A nanobody against a DUF4340 domain-containing protein from Burkholderiales

The surface this nanobody covers is built mainly from the target's beta strands, with loops and stretches of helix alongside. It offers tyrosines and aliphatic side chains for close packing, together with polar groups for hydrogen bonding. Every structure and outcome here comes from computation and remains unverified by measurement.

The target sequence is: MTDNGSVVLLNDDGTWRYISNESDKGNTPIAINKGLFQKADNQTFQVKSGRNKSAVWLDPRKWIFQKPDTGTSPAEYRFQLKTGDLYGMLITEQIEVELERLPQLAFEMLRRTAPNARVVSQEYRVVNDYKIVKMRIDATVQGINLSYIGYYTSDKSGSTQFLIYTASNLVDKITPDIDEFLNGLTRQK

The starting nanobody is: QVQLQESGGGLVQPGGSLTLSCAASGYTLNILAMGWFRQAPGKENEGVAAIFRKSGTTTYADSVKGRFTISRDNAKDTVYLRMNSLKPEDTAIYYCASMSSDNPFNLKWKYWGQGTQVTVSS

Co-folded model of the target and the binder:
């Protein structure tokens, strides 16, 4: 057993494994991106969480949103770009979770159905004045190469995962749409 | 809440061609991708081809690359599989499936058609 701050994950087959090297020693910091990350002016419609204080600004000309059927999804809201294969979710819980733990939980969930999933990158950002972790996960899911890119944040009102997923080979082409969408994450007044 | 209807199967000689169709109906907003699968007697179900609903990005099994083409007609919510240069080993029941975008942590081929038989006799 590695005892240098290793994290143990539950594999899809019910076995345990140790997380790879980026958190082995607990002294490898997640990078801080000090850039300016703000809602865009064209994002004029706000979707408010009913579960916690999170909200999302959208461009209503570009995006559709809806509530999933009860019990069919962890998401409070789903989103879809009208003109492409960019899909989003707002997942809200009323329980506060440590900021660094939230991305780990999301990764564990995905590995249950995609055991080859891997974390491509993580970084801290301040988005609309909120501290978040940005994380990208690449996975092959049922024969399709997908990328999951999300913002993870938590406060006294609960925890929030705001993410997109799309074909891995589309990510570079649609990065501006991804960035605009994710930077719509805000807090209700 | 998505229904899938295949058509176009049949009997064909080696080297021949067939085109399968799969029409989707119901709540199609949630469809991330559509795909074709096949199952030969005594074998496991295998993926053949898939296409993302809006971008048209495709993937193929190695065994069919260069012979099969997946395409879409979004106006009809229909996906096609053009199968050329058919071989006896392509004999199988072909199924259409759709991958739902509902749960990013448990994406799967959620809705399936009834299947259509393709027989390549030699």
């Amino acid at each position: 057993m590695t005892d240098n701050g290793s994290v143990v994950l539950l594999n899809d087959d019910g076995t345990w494994r140790y997380i790879s090297n980026e958190s082995d020693k607990g002294n490898t910091p997640i990078a801080i991106n000090k850039g300016l990350f703000q809602k865009a002016d064209n994002q004029t419609f706000q979707v408010k969480s009913g579960r916690n204080k999170s909200a999302v600004w959208l461009d209503p000309r570009k995006w559709i949103f809806q509530k999933p059927d009860t019990g069919t999804s962890p998401a409070e809201y789903r989103f879809q770009l009208k003109t492409g294969d960019l899909y989003g979710m707002l997942i809200t819980e009323q329980i506060e979770v440590e900021l660094e733990r939230l991305p780990q939980l999301a990764f564990e969930m995905l590995r249950r159905t995609a055991p080859n999933a891997r974390v491509v990158s993580q970084e801290y950002r301040v988005v609309n004045d909120y501290k978040i972790v940005k994380m990208r996960i690449d996975a092959t899911v049922q024969g399709i190469n997908l990328s999951y890119i999300g913002y993870y944040t938590s406060d006294k009102s609960g925890s929030t995962q705001f993410l997109i997923y799309t074909a891995s080979n589309l990510v570079d082409k649609i990065t501006p749409d991804i960035d605009e969408f994710l930077n719509g994450l805000t807090r209700q007044k | 809440q998505v229904q899938l209807q295949e058509s176009g199967g049949g009997l064909v000689q080696p080297g021949g061609s067939l085109t399968l169709s799969c029409a989707a109906s119901g709540y199609t907003l949630n469809i991330l991708a559509m795909g074709w699968f096949r199952q030969a007697p005594g074998k496991e179900n295998e993926g053949v081809a898939a296409i993302f609903r809006k971008s048209g990005t495709t993937t193929y099994a190695d065994s069919v690359k260069g012979r099969f083409t997946i395409s879409r007609d979004n106006a009809k919510d229909t996906v096609y599989l053009r199968m050329n240069s058919l071989k006896p080993e392509d004999t199988a029941i072909y199924y259409c499936a759709s991958m739902s975008s509902d749960n990013p942590f448990n994406l799967k081929w959620k809705y399936w058609g009834q299947g259509t038989q393709v027989t390549v006799s030699s």

Residues are numbered sequentially along each chain, without an antibody numbering scheme. Mutations are always in the binder, whose three binding loops are CDR1, CDR2 and CDR3. Each candidate is built from and compared with the reference, the best design so far, which is initially the starting nanobody.

The first candidate is L32M in CDR1, where the leucine rests against target Y87. When you put L32M into the binder, predicted affinity for the target rises. Methionine keeps that contact and also reaches target Y165. Its unbranched, flexible chain probably lets it lie against both aromatic rings. This candidate becomes the reference.

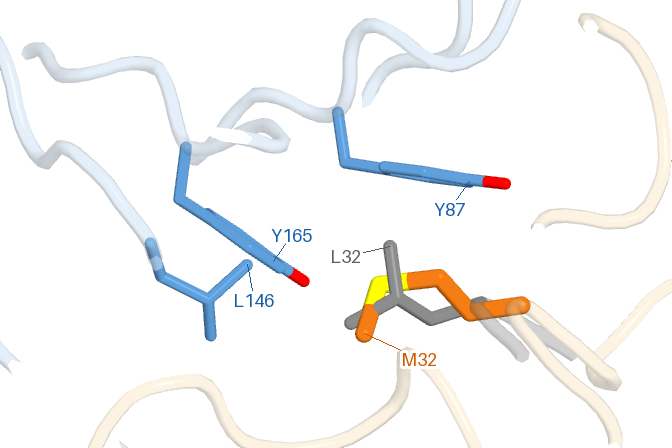
L32M beside target Y87, L146 and Y165, with the old side chain in gray, the new one in orange and target residues in blue. Each close-up shows one of several predicted models, with close polar atoms joined by dashes; a bond that most other predictions lack is treated as absent in the text.

N30Y replaces a CDR1 asparagine that only grazes target R78 in the reference. The N30Y variant is predicted to bind about as strongly. The tyrosine settles against target Q66, while binder D102 loses its salt bridge to target R78. The gain and loss may cancel, and the reference stands.

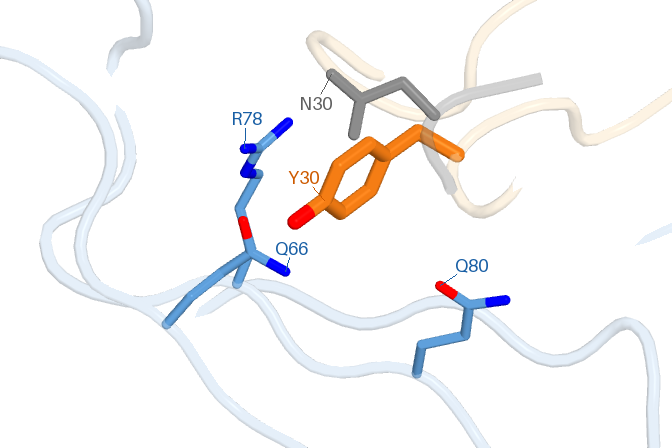
N30Y with target Q66, R78 and Q80.

S100D alters a CDR3 serine that has no lasting contact with the target. Our calculations indicate that S100D favors complex formation. The aspartate makes no lasting contact either, but binder N30 and K54 both gain hydrogen bonds to target Q80, and K54 gives up one to the backbone of target K82. The effect seems indirect, perhaps through the way the loops sit. S100D joins L32M in the reference.

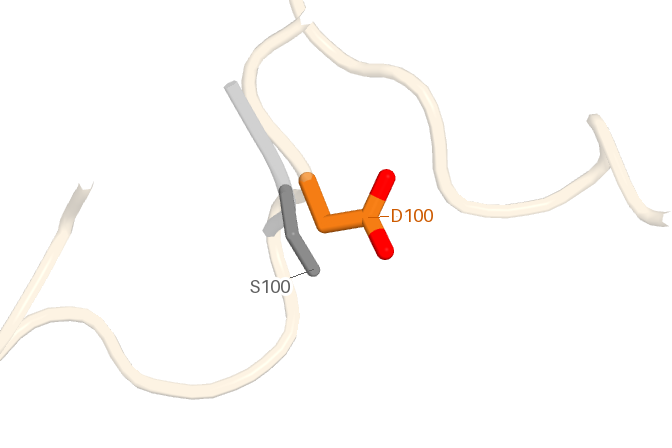
S100D, with no target residue near enough to be shown.

M32L restores the original leucine in place of the methionine lying against target Y87 and Y165. The predicted outcome of M32L for engagement of the target is a large loss. Leucine touches only Y87, and both hydrogen bonds to target Q80 disappear, although binder N106 gains contact with target T113. Reaching both tyrosines appears to matter with D100 present too, so methionine stays.

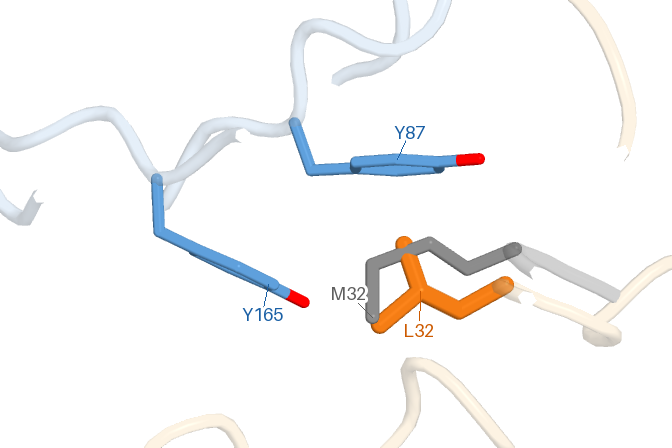
M32L with target Y87 and Y165.

L29Q changes a CDR1 leucine that brushes target I64, Q66 and Q80. When you put L29Q into the binder, predicted affinity holds roughly steady. Glutamine skims only Q80. Binder N30 and K54 lose their hydrogen bonds to that residue, and K54 loses its packing against target D85 while regaining its bond to the target K82 backbone. The reference is unchanged, but we learn that losing the Q80 bonds need not be costly.

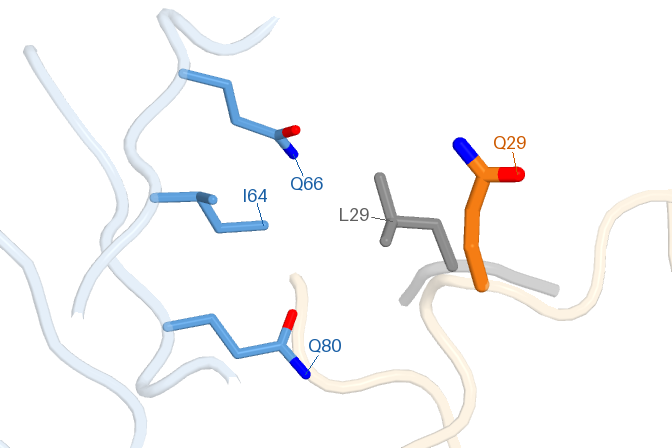
L29Q with target I64, Q66 and Q80.

N103D places a charge in CDR3, where the asparagine lightly touches target P74. The N103D variant is expected to bind with much the same strength. Aspartate has nearly the same shape and makes the same light contact, which suggests that the charge matters little here. The reference keeps N103.

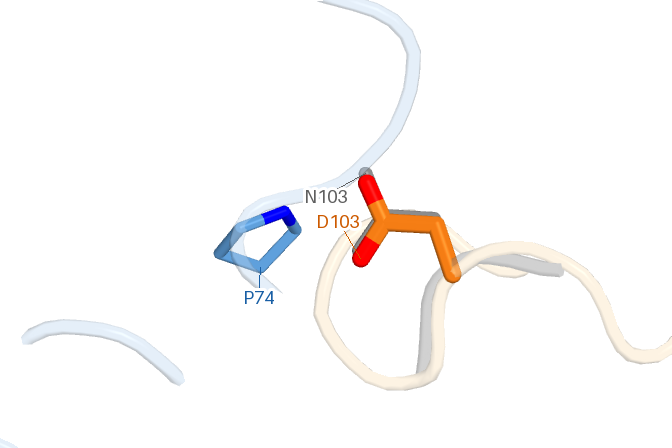
N103D next to target P74.

S101G removes the side chain of a CDR3 serine that sits against target Y87 and hydrogen bonds through its backbone to target Y165. Our calculations indicate that S101G disfavors complex formation. The backbone bond survives, but the Y87 contact goes, as do both bonds to target Q80, with binder K54 turning to the target K82 backbone. Glycine probably leaves a small gap and makes the loop more flexible. Serine is retained.

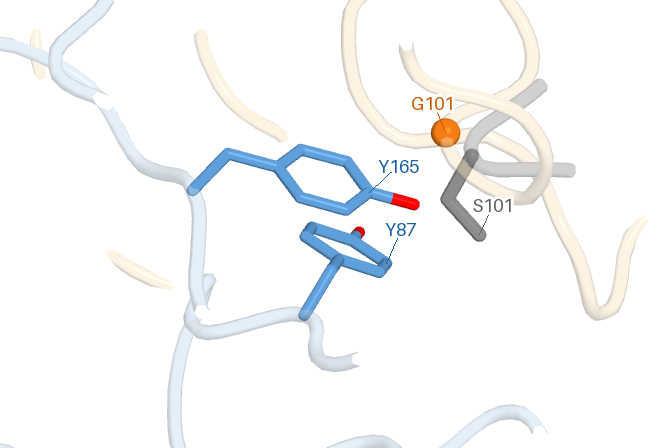
S101G with target Y87 and Y165.

N30D changes the CDR1 asparagine that now hydrogen bonds to target Q80. The computed outcome of N30D for engagement of the target is essentially no change. Aspartate keeps the bond and adds a salt bridge to target R78. An exposed ion pair often does little more than repay the cost of shedding water, which may be the case here. The mutation is not carried forward.

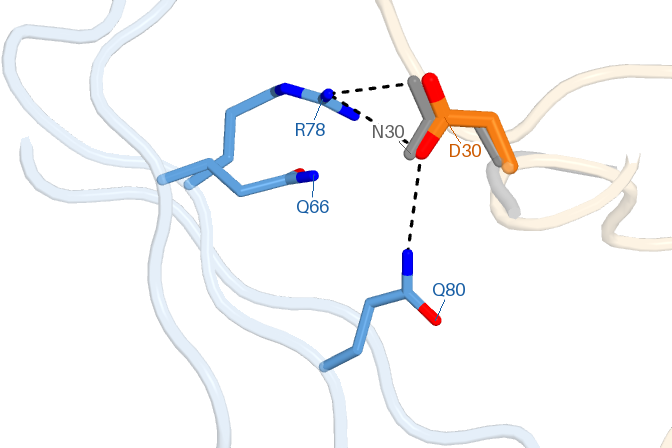
N30D with target Q66, R78 and Q80.

S55Y enlarges a CDR2 serine that touches target L170 and hydrogen bonds to target D85 through both backbone and side chain. When you put S55Y into the binder, predicted affinity falls. Tyrosine contacts target G84, L170 and I174 and keeps the backbone bond, but the side-chain bond to D85 is gone. Elsewhere, binder A50 meets target I144 and binder N30 releases target Q80. A small hydroxyl placed beside the carboxylate seems worth more than the added packing, and S55 remains.

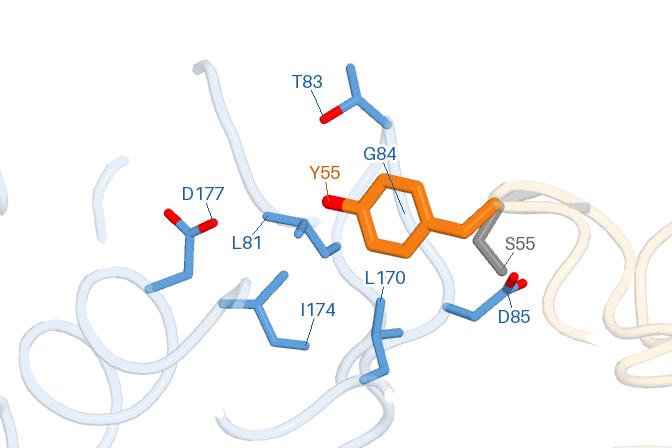
S55Y with nearby target residues, including G84, D85, L170 and I174.

F105D replaces a CDR3 phenylalanine nestled among target P74, M89, I91 and L110, with a backbone hydrogen bond to target T113. The F105D variant is predicted to bind less strongly. Only the backbone bond remains. Aspartate is too short to fill this hydrophobic pocket, and its charge is likely to be poorly accommodated there. The reference stands.

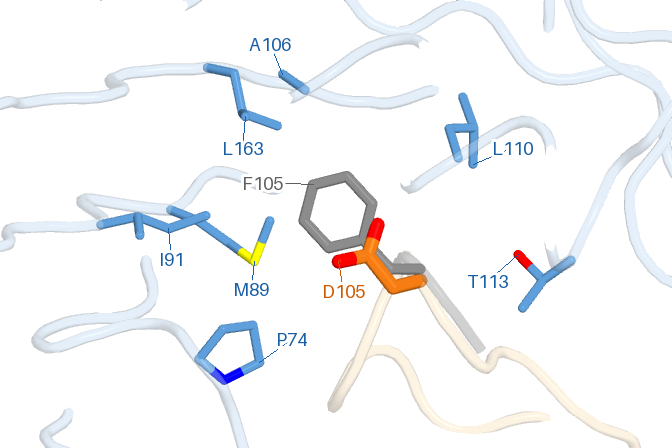
F105D among target residues including P74, M89, I91, L110 and T113.

N103A shortens the CDR3 asparagine that skims target P74. Our calculations indicate that N103A disfavors complex formation. Alanine has no persistent target contact, binder P104 loses its packing against target Y148, and binder N30 loses its bond to target Q80, though binder L107 gains contact with target Y165. Since aspartate is tolerated here, a short polar side chain may help shape the loop and position its neighbor. N103 is kept.

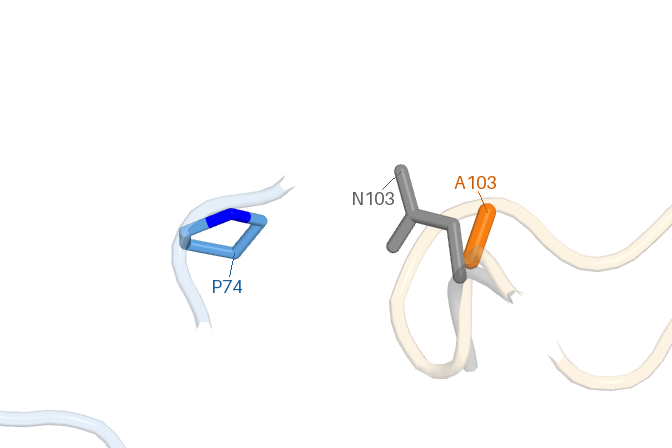
N103A next to target P74.

M32F puts an aromatic ring in place of the CDR1 methionine that spans target Y87 and Y165. The predicted outcome of M32F for engagement of the target is a large loss. Phenylalanine contacts target Y87 and L146 but misses Y165, and both bonds to target Q80 vanish. Neither branched leucine nor this rigid ring reaches both tyrosines, so the site appears to select for shape as well as hydrophobicity. Methionine stays in the reference.

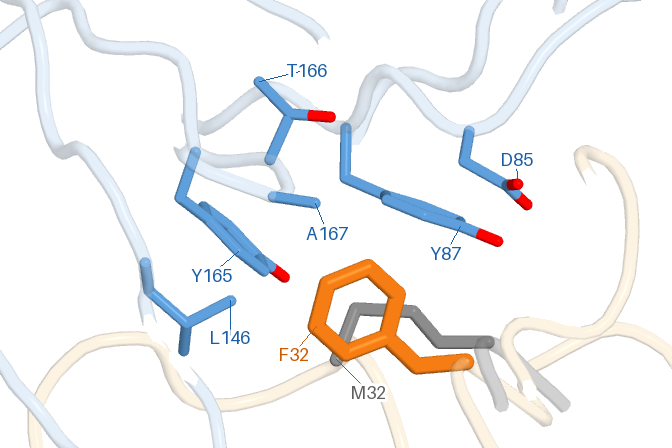
M32F with surrounding target residues, including Y87, L146 and Y165.

P104M+F105M changes adjacent CDR3 residues. The proline lies against target M89, Y148 and Y165 and has a backbone hydrogen bond to Y148, while the phenylalanine occupies the pocket of target P74, M89, I91 and L110. When you put P104M+F105M into the binder, predicted affinity falls. M104 keeps the proline's contacts and adds target L163. M105 trades target M89 and I91 for M109, keeping its other contacts. Binder L107 gains target Y165, and binder N30 loses target Q80. Lost proline rigidity or a less well filled pocket could be responsible, but the two cannot be separated. Neither mutation is adopted.

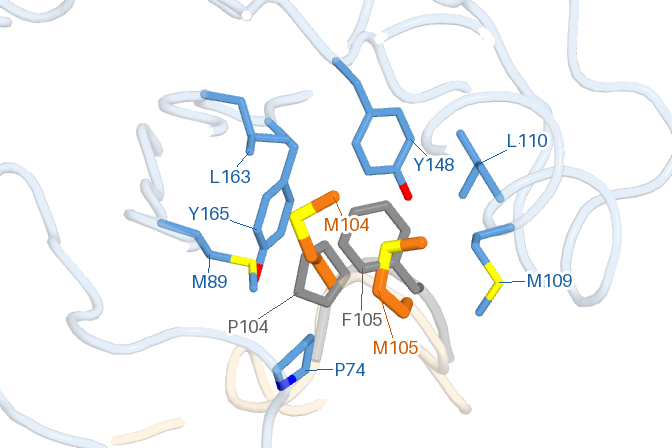
P104M+F105M with target P74, M89, M109, L110, Y148, L163 and Y165.

A33W adds bulk in CDR1, where the alanine makes only glancing contact with target I144. The A33W variant is predicted to bind less strongly. Tryptophan presses against I144, but binder M99 loses that residue, and binder F52 shifts from target I144 and L146 to Y87, T166 and L170. The large ring seems to displace neighbors that already cover this patch well. Alanine is retained.

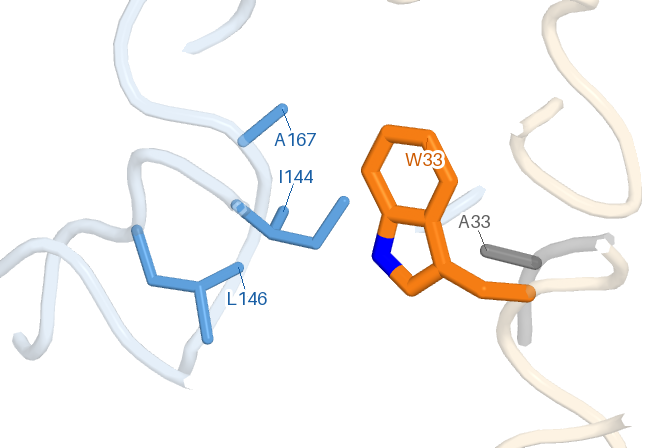
A33W with target I144, L146 and A167.

P104H replaces only the CDR3 proline, which contacts target M89, Y148 and Y165. Our calculations indicate that P104H strongly disfavors complex formation. Histidine touches all three and target L163, but the backbone hydrogen bond to Y148 is lost, along with both bonds to target Q80. New contacts from binder A50 to target I144 and binder L107 to target Y165 do not compensate. A larger, polar ring probably suits this largely nonpolar site poorly and lacks proline's hold on the backbone. The reference keeps P104.

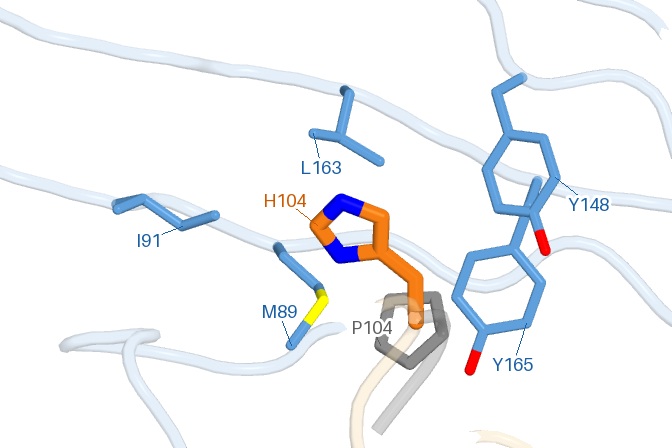
P104H with target M89, I91, Y148, L163 and Y165.

T57V+F105Y changes a CDR2 threonine that grazes target A167, N169 and L170, together with the CDR3 phenylalanine among target P74, M89, I91 and L110. The predicted outcome of T57V+F105Y for engagement of the target is an improvement. Valine, with a methyl in place of threonine's hydroxyl, sits against L170. Tyrosine gives up P74, M89 and I91, but contacts target M109 and L110, keeps the backbone bond to target T113 and hydrogen bonds to target Q161. Binder N103, N106 and L107 also gain packing against target P74, T113 and Y165, respectively. Both substitutions make chemical sense, but neither is tested alone, so the credit belongs to the pair. This candidate becomes the reference.

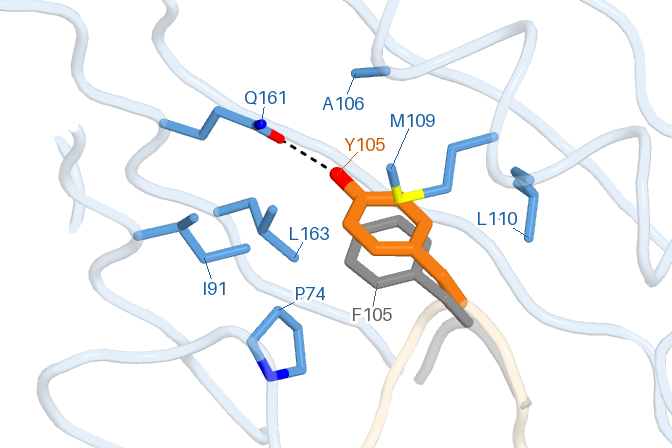
The F105Y mutation of T57V+F105Y, with target residues including M109, L110 and Q161.

The best design overall is therefore L32M+T57V+S100D+F105Y. It is predicted to bind far better than the starting nanobody, and its interface is modelled with confidence.

Its sequence is: QVQLQESGGGLVQPGGSLTLSCAASGYTLNIMAMGWFRQAPGKENEGVAAIFRKSGVTTYADSVKGRFTISRDNAKDTVYLRMNSLKPEDTAIYYCASMDSDNPYNLKWKYWGQGTQVTVSS

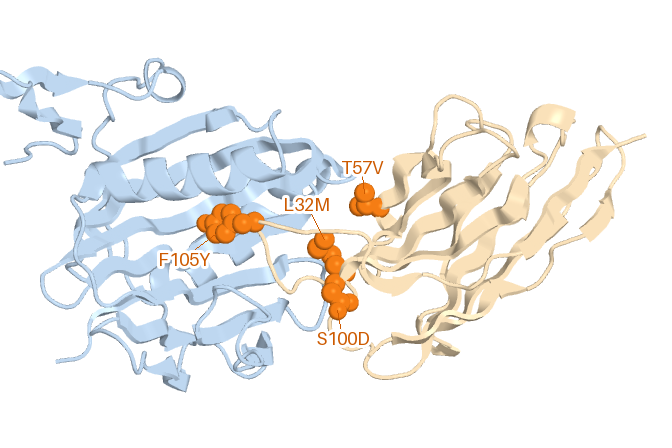
The whole final complex, with the target in pale blue, the binder in pale orange and side chains that differ from the start as orange spheres.

For this target, the predictions favor a binder that covers the strand tyrosines closely. That means flexible methionine at binder position 32 against target Y87 and Y165, serine at 101 beside them, and proline at 104 against target M89, Y148 and Y165. They favor an aromatic ring at 105 near target L110, with tyrosine bonding to target Q161 as the best choice when paired with valine at 57 against target L170. Serine at 55 suits target D85, asparagine or aspartate suits 103, and aspartate at 100 appears to help indirectly. Binder F52, M99 and W109 cover the patch around target I144, although their own substitution is untested.

The predictions argue against leucine or phenylalanine at 32, large rings at 33 or 55, histidine at 104, aspartate at 105, and trimming the side chains at 101 or 103. Positions 29 and 30 accept the changes tried without a computed gain. Added contacts alone are a poor guide on this surface, where the favored side chains fit their site while preserving the packing and backbone hydrogen bonds around them.